# Mutating a minibinder against ribosomal protein uL30

The surface this binder covers has two parts: a largely nonpolar helical patch and, beside it, an exposed strand edge lined with charged side chains. It belongs to large ribosomal subunit protein uL30 from Alphaproteobacteria, and the 82-residue minibinder lays a four-stranded sheet across it.

Target: MAAKKKTEAKSTVKVTQIGSPIGRPADQGATLVGLGLNKMHRTRELEDTPAVRGMITKVRHLVRVED

Starting binder: GEVDPNRVYVVPLERTEDGREFFVIYFREEDEYGVPYLEGYVWYMRRGEVTFVAGPFRSFEAEDIIAEARRIVERYLREERQ

The predicted pose of the binder on its target:
Amino acid sequence: MAAKKKTEAKSTVKVTQIGSPIGRPADQGATLVGLGLNKMHRTRELEDTPAVRGMITKVRHLVRVED
Amino acid sequence: GEVDPNRVYVVPLERTEDGREFFVIYFREEDEYGVPYLEGYVWYMRRGEVTFVAGPFRSFEAEDIIAEARRIVERYLREERQ
């Protein structure tokens, strides 16, 4: 009996920048840049880790999470 | 392998005894001529909160991004003890 080993792909979450960091505290803009969200409407597929979720939380009002 | 141009990668680095979990986050970008490169940032997480450590830094290969991130963390922790 051959069992096929399933290689589990890392979970990801699609996140789109929907708000501008202009006029907001500087750490919000830095967090967006650190997530690779450096222009309006840019979408990135982020590895779904506690660290990434913490970063998303910092900027939740500027992004849309697309599950 | 090839880095997906839309994906953001997270690589865990050192975890300290005081509970800081360092990581590098990197993703593909392009310069003004369309030449691809990787851009990296080092952070740590503690008690669910993230703290920026260093960045941006750039390379053409993921293993170079990770190696640079490790050197950044080593320097950061060494300088903290001073």
């Amino acid at each position: 009996m051959a069992a096929k080993k399933k290689t589990e792909a890392k979970s990801t979450v699609k996140v789109t920048q929907i708000g501008s960091p202009i006029g907001r505290p500087a750490d919000q803009g830095a967090t967006l840049v650190g997530l690779g969200l450096n222009k309006m409407h840019r979408t990135r597929e982020l590895e779904d880790t506690p660290a990434v979720r913490g970063m998303i939380t910092k900027v939740r009002h500027l992004v849309r999470v697309e599950d | 392998g090839e880095v997906d141009p839309n994906r953001v990668y997270v690589v865990p680095l050192e975890r300290t005894e005081d509970g800081r979990e360092f990581f590098v986050i990197y993703f593909r970008e392009e310069d003004e001529y369309g030449v691809p490169y990787l851009e990296g940032y080092v952070w740590y997480m503690r008690r669910g909160e993230v703290t920026f450590v260093a960045g941006p830094f750039r390379s053409f290969e993921a293993e170079d991004i990770i190696a640079e991130a490790r050197r950044i963390v080593e320097r950061y922790l060494r300088e903290e003890r001073q």

The structures and effects on binding below are all computed, so treat them as plausible estimates rather than measurements. Mutations are always in the binder.

## Trial 1: P5L+V8H

Variant P5L+V8H has far lower predicted affinity than the starting design. Originally, binder P5 makes a backbone hydrogen bond to target R44, while binder V8 rests against target R44 and L46 and pairs its backbone with E45 and E47. The mutant cannot be placed reliably on the target, and neither mutation can be blamed individually.

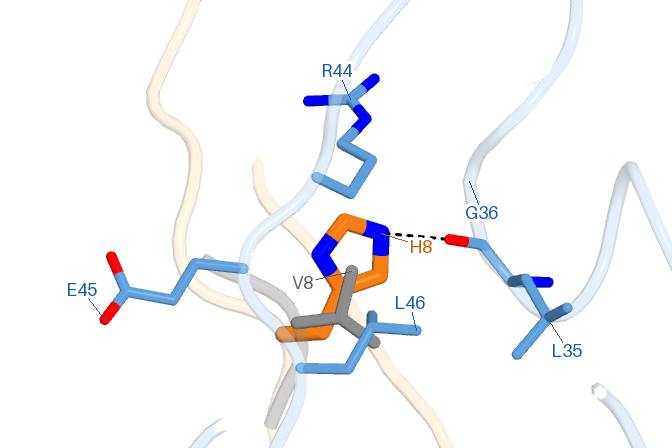
V8H near target R44, E45 and L46, with the old side chain gray, the new one orange and target residues blue. Throughout, dashed lines are the polar contacts of just the one model drawn; the discussion ignores those that don't recur across predictions.

## Trial 2: V10R

V10R is a predicted regression from the starting design. On the binder's first strand, arginine trades a backbone hydrogen bond to target E47 for a salt bridge. Binder V8 also loses its backbone pairing with E47, and binder F23 leaves target A51 and M55. The new charge pair apparently cannot pay for that disruption.

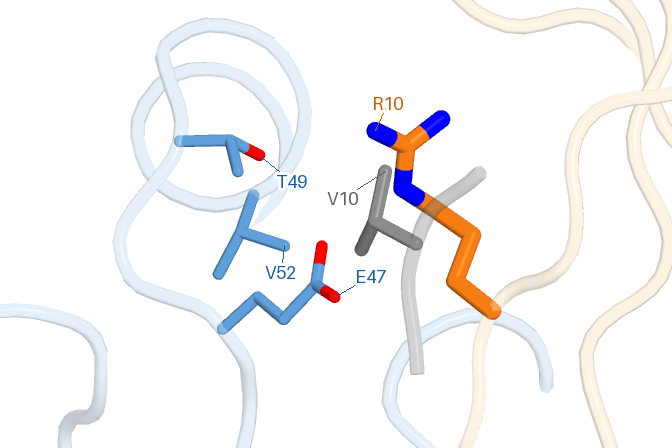
V10R beside target E47, T49 and V52.

## Trial 3: N6L

Mutant N6L shows diminished binding in the model, compared with the start. This binder loop position keeps its backbone pairing with target E45, but binder V10 loses its hydrogen bond to target E47. Asparagine may support a loop shape that helps align the following strand.

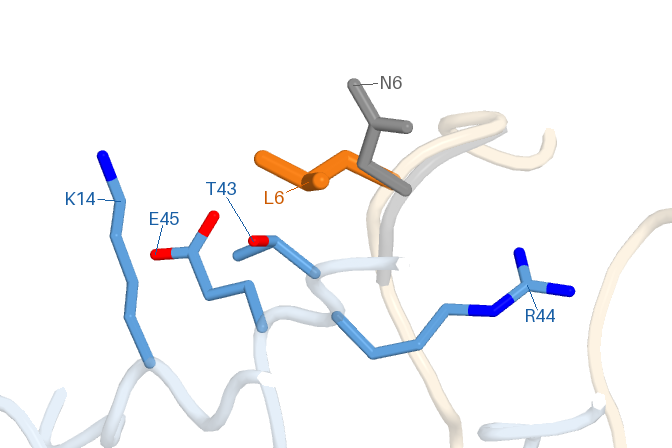
N6L with target T43, R44 and E45.

## Trial 4: Y41V

With Y41V, the interaction is expected to be less favorable than at the start. On the binder's third strand, tyrosine covers target V33 and G34, whereas valine only grazes V33. Binder I25 picks up target G34, but two backbone hydrogen bonds to target E47 disappear. A broad ring probably suits the flat surface at a helical glycine better than a short branch does.

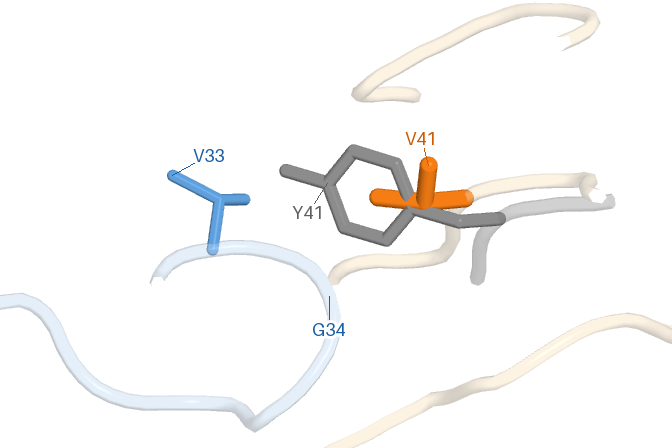
Y41V opposite target V33 and G34.

## Trial 5: L38I

Variant L38I greatly increases predicted affinity over the start and becomes the best design so far. Neither side chain makes a lasting target contact from this third-strand position, although binder Y9 now lies against target E47. Isoleucine favors strands and may steady the sheet, but the contacts alone do not explain so large a gain.

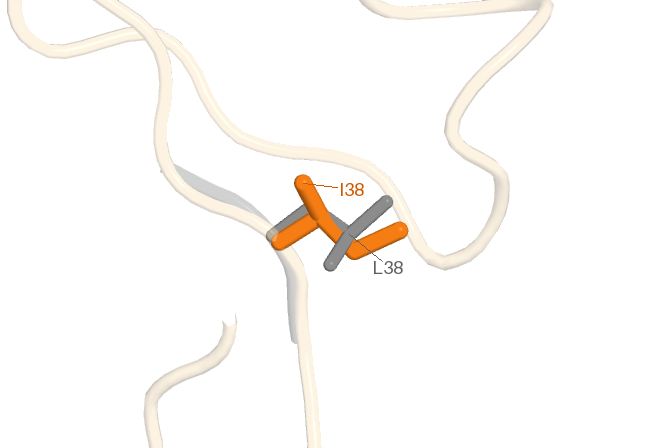
L38I, with no target residue near enough to show.

## Trial 6: V10A

V10A is a predicted improvement on the L38I design and is carried forward. Alanine keeps the backbone hydrogen bond to target E47. Binder V8 takes over from I25 in contacting target L35, and binder D4 no longer sits near the like-charged target E45. A smaller side chain may let the first strand settle more comfortably.

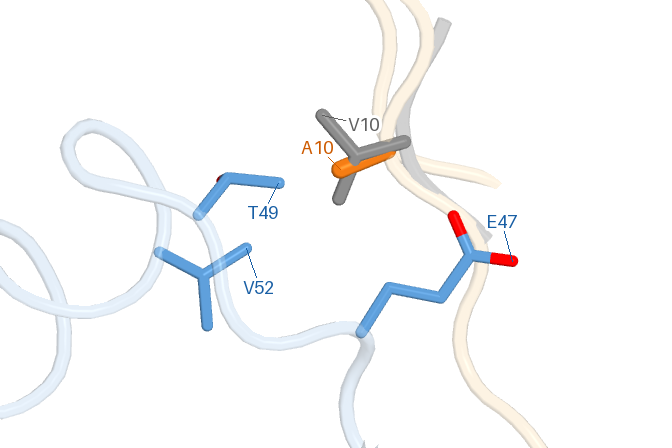
V10A beside target E47, T49 and V52.

## Trial 7: I25Q

Mutant I25Q has sharply diminished modelled binding relative to the best design so far. On the binder's second strand, isoleucine contacts target M55; glutamine instead meets target G34 and hydrogen-bonds to the V33 backbone. Binder V8 loses both its contact with target L35 and its pairing with E47. A polar amide seems a poor substitute in this hydrophobic patch.

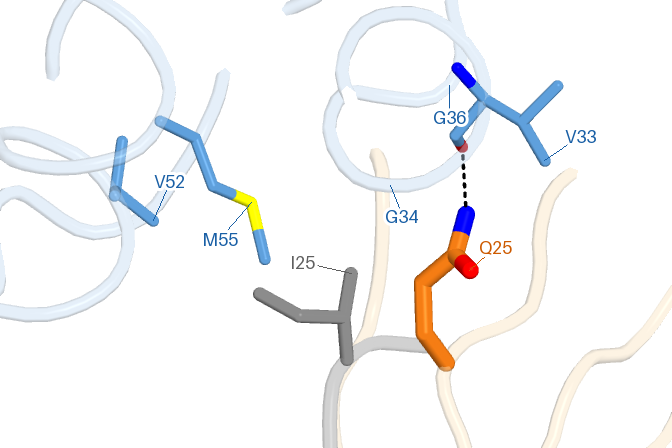
I25Q among target V33, G34 and M55.

## Trial 8: G1S+F52Q

With G1S+F52Q, the interaction is expected to be more favorable, so both mutations join L38I and V10A in the best design so far. Binder position 1 has no stable target contact before or after. Binder F52 has none either, and its replacement only brushes target A30. These contacts do not explain the gain or show which mutation is responsible.

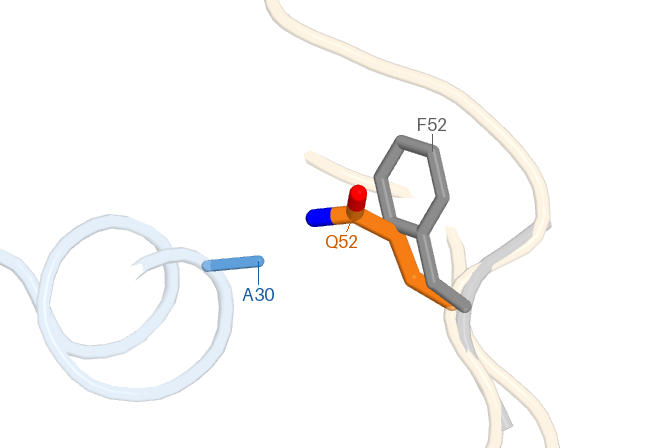
F52Q near target A30.

## Trial 9: A10Y

Variant A10Y lowers predicted affinity relative to the best design so far. Tyrosine reaches target E47, T49, A51 and V52, but gives up alanine's backbone hydrogen bonds to target K10 and E47. Binder R7, V8 and Y9 each lose an interaction with E47 too. The ring appears to gain its contacts at the expense of strand pairing.

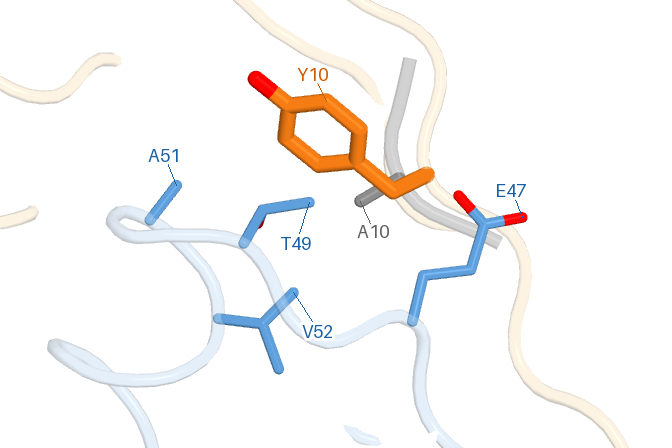
A10Y with target E47, T49, A51 and V52.

## Trial 10: W43Y

W43Y brings essentially no predicted change from the best design so far, which keeps its tryptophan. From the binder's third strand, tryptophan spans target A30, T31 and M55, while tyrosine retains only M55. Binder V50 also loses target G54. Tyrosine seems an adequate stand-in despite its smaller footprint.

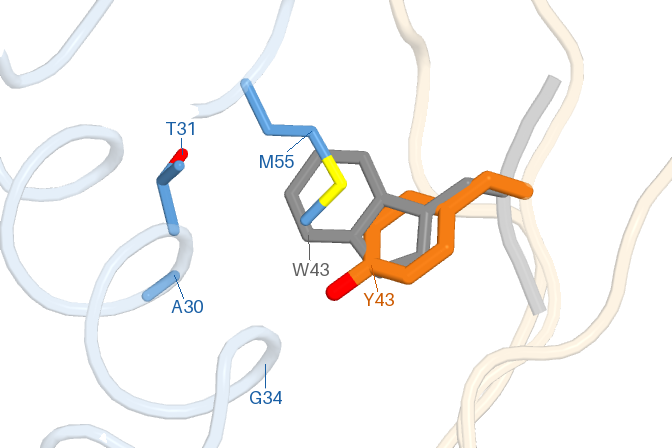
W43Y facing target A30, T31, G34 and M55.

## Trial 11: N6E+V50L

Mutant N6E+V50L is computed to bind less well than the best design so far. Binder position 6 still pairs with target E45. On the fourth strand, leucine keeps valine's contacts with target G54 and M55 but loses the backbone hydrogen bond to K58. That loss could matter, as could placing a negative charge near E45; this trial cannot separate them.

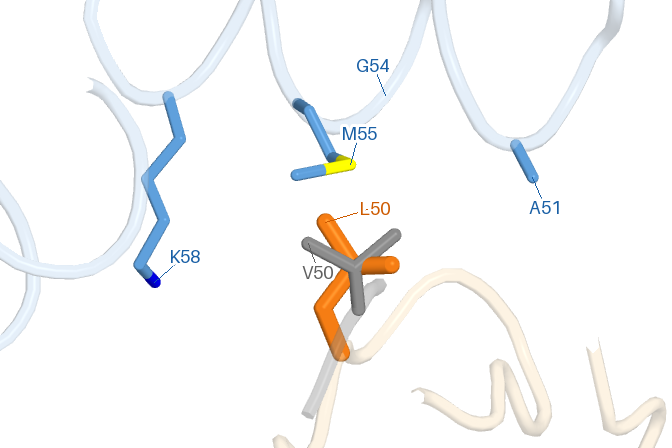
V50L beside target G54, M55 and K58.

## Trial 12: P5D+W43F

With P5D+W43F, the predicted interaction is less favorable than in the best design so far. Aspartate preserves proline's backbone hydrogen bond to target R44. Phenylalanine keeps target M55 but exchanges A30 and T31 for G34. Binder F27 and V50 lose target L35 and G54, respectively. The contact changes cluster on the helical patch, though either mutation could contribute.

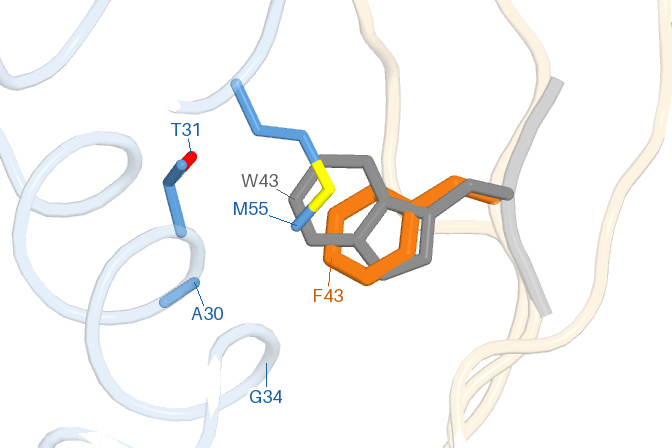
W43F with target A30, T31, G34 and M55.

## Trial 13: I25V+R28Q

Variant I25V+R28Q roughly matches the best design so far in predicted affinity and is not kept. Valine still reaches target M55, glutamine retains the backbone hydrogen bond to target R44, and binder F27 adds target G34. Each replacement plausibly preserves what its position supplies: a hydrophobic contact at 25 and a main-chain bond at 28.

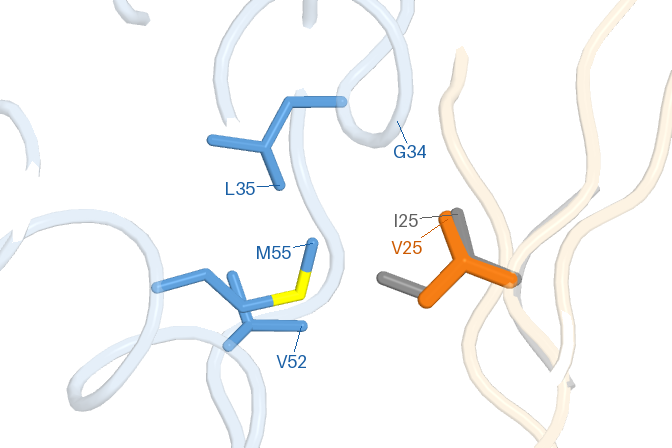
I25V among target G34, L35, V52 and M55.

## Trial 14: W43F

W43F alone is a large predicted regression from the best design so far. The ring again contacts target G34 and M55 without A30 or T31. Binder F27 loses target L35, and binder D4 approaches the like-charged target E45. Tyrosine also gives up A30 and T31 yet is tolerated, so those losses are not the whole explanation. Phenylalanine's lack of a polar group may matter.

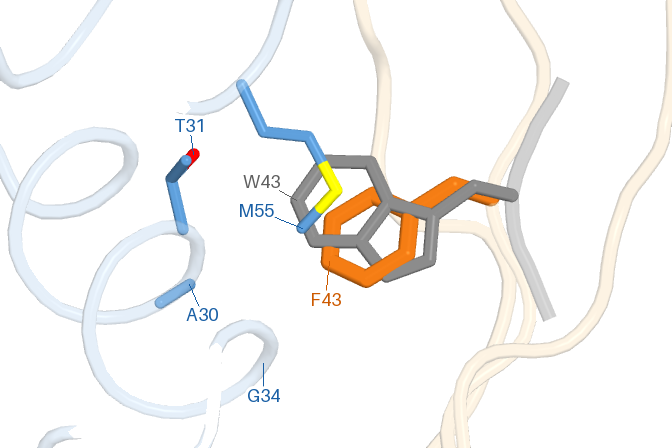
W43F facing target A30, T31, G34 and M55.

## Trial 15: A10S+E29D

Mutant A10S+E29D leaves modelled binding about the same, and the best design so far stands. Serine, small like alanine, keeps the backbone hydrogen bonds to target K10 and E47. Aspartate retains the salt bridge to target R42, loses the one to R44 and adds a hydrogen bond to N38. Both changes look conservative, although opposing effects could cancel.

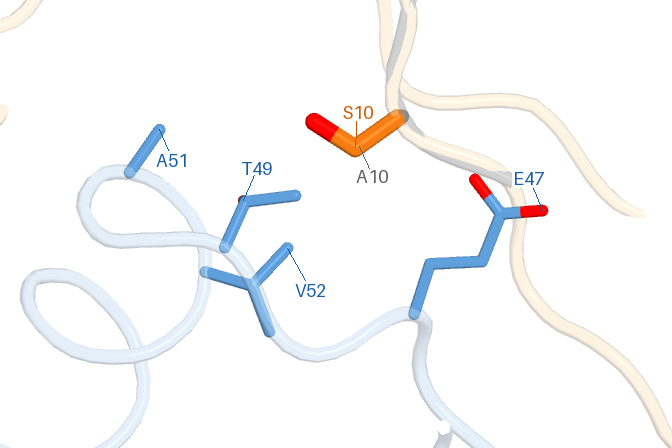
A10S beside target E47, T49, A51 and V52.

## Trial 16: W43Q

With W43Q, the interaction is expected to be far less favorable than in the best design so far. Tryptophan's packing against target A30, T31 and M55 gives way to a hydrogen bond to the A30 backbone. The binder shifts, making some new contacts, but its R7 salt bridge and V8 pairing with target E47 both break. An aromatic ring here probably helps hold the sheet in position.

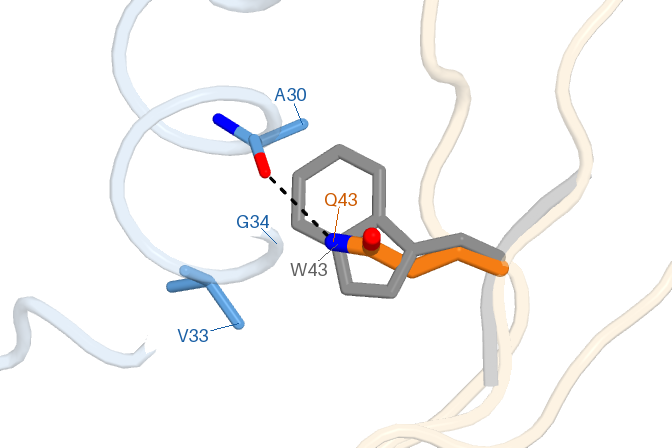
W43Q near target A30, V33 and G34, with the old binder overlaid on the new pose.

## Trial 17: E29Y

Variant E29Y decreases predicted affinity relative to the best design so far. Glutamate forms salt bridges with target R42 and R44, whereas tyrosine leans on target N38 and hydrogen-bonds to it. Binder F27 gains target G34 but loses R44. Removing the negative charge opposite two arginines is the likely cost.

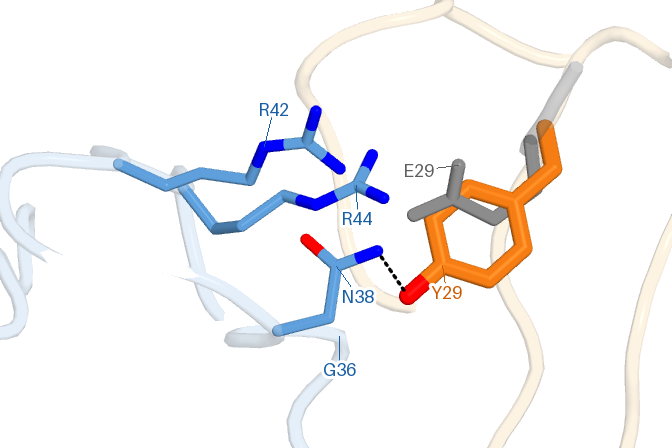
E29Y with target N38, R42 and R44.

## Trial 18: A10R

A10R is a large predicted step down from the best design so far. Arginine only skims target E47, T49, A51 and V52, and alanine's backbone hydrogen bonds to target K10 and E47 are gone. Binder R7, V8 and Y9 each lose an interaction with E47, as with tyrosine here, again suggesting that bulk disturbs the paired strands.

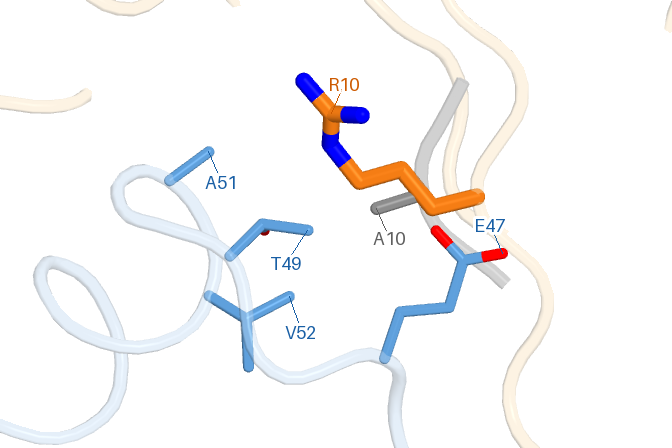
A10R beside target E47, T49, A51 and V52.

## The best design and what the target wants

The best design overall comes from trial 8 and carries G1S+V10A+L38I+F52Q. It is predicted to bind far better than the start, with a confidently modelled interface.

Final binder: SEVDPNRVYAVPLERTEDGREFFVIYFREEDEYGVPYIEGYVWYMRRGEVTQVAGPFRSFEAEDIIAEARRIVERYLREERQ

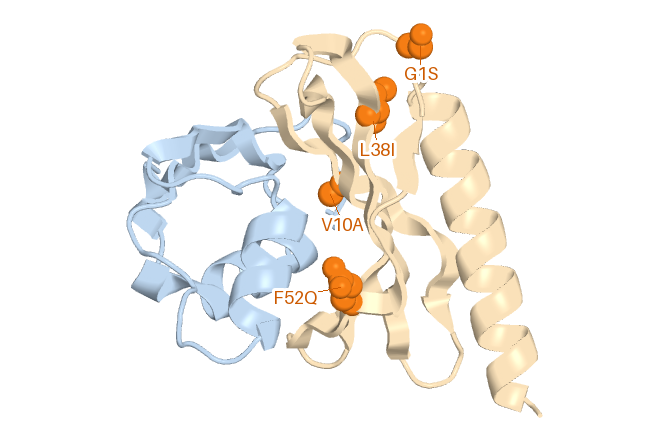
The final complex, with the target pale blue, the binder pale orange and side chains that differ from the start as orange spheres.

Along the strand edge, the predictions favor intact backbone bonding from binder N6, V8 and A10 to target E45 and E47, alongside a salt bridge from binder R7 to E47. Binder position 10 does best when small: alanine beats valine, and serine is tolerated in combination with E29D. An acidic residue at binder position 29 suits target R42 and R44.

Over the helical patch around target G34, L35 and M55, the favored design presents a hydrophobic face of F23, I25, F27, Y41, W43, M45 and V50. The predictions prefer a branched nonpolar residue at 25, tyrosine over valine at 41, and tryptophan or tyrosine at 43. Away from the interface, they strongly prefer isoleucine to leucine at binder position 38.

The binder changes they discourage are leucine at 6, bulk at 10, glutamine at 25 or 43, phenylalanine at 43 and tyrosine at 29. Across these variants, new side-chain contacts do not make up for losing the backbone pairing with target E47.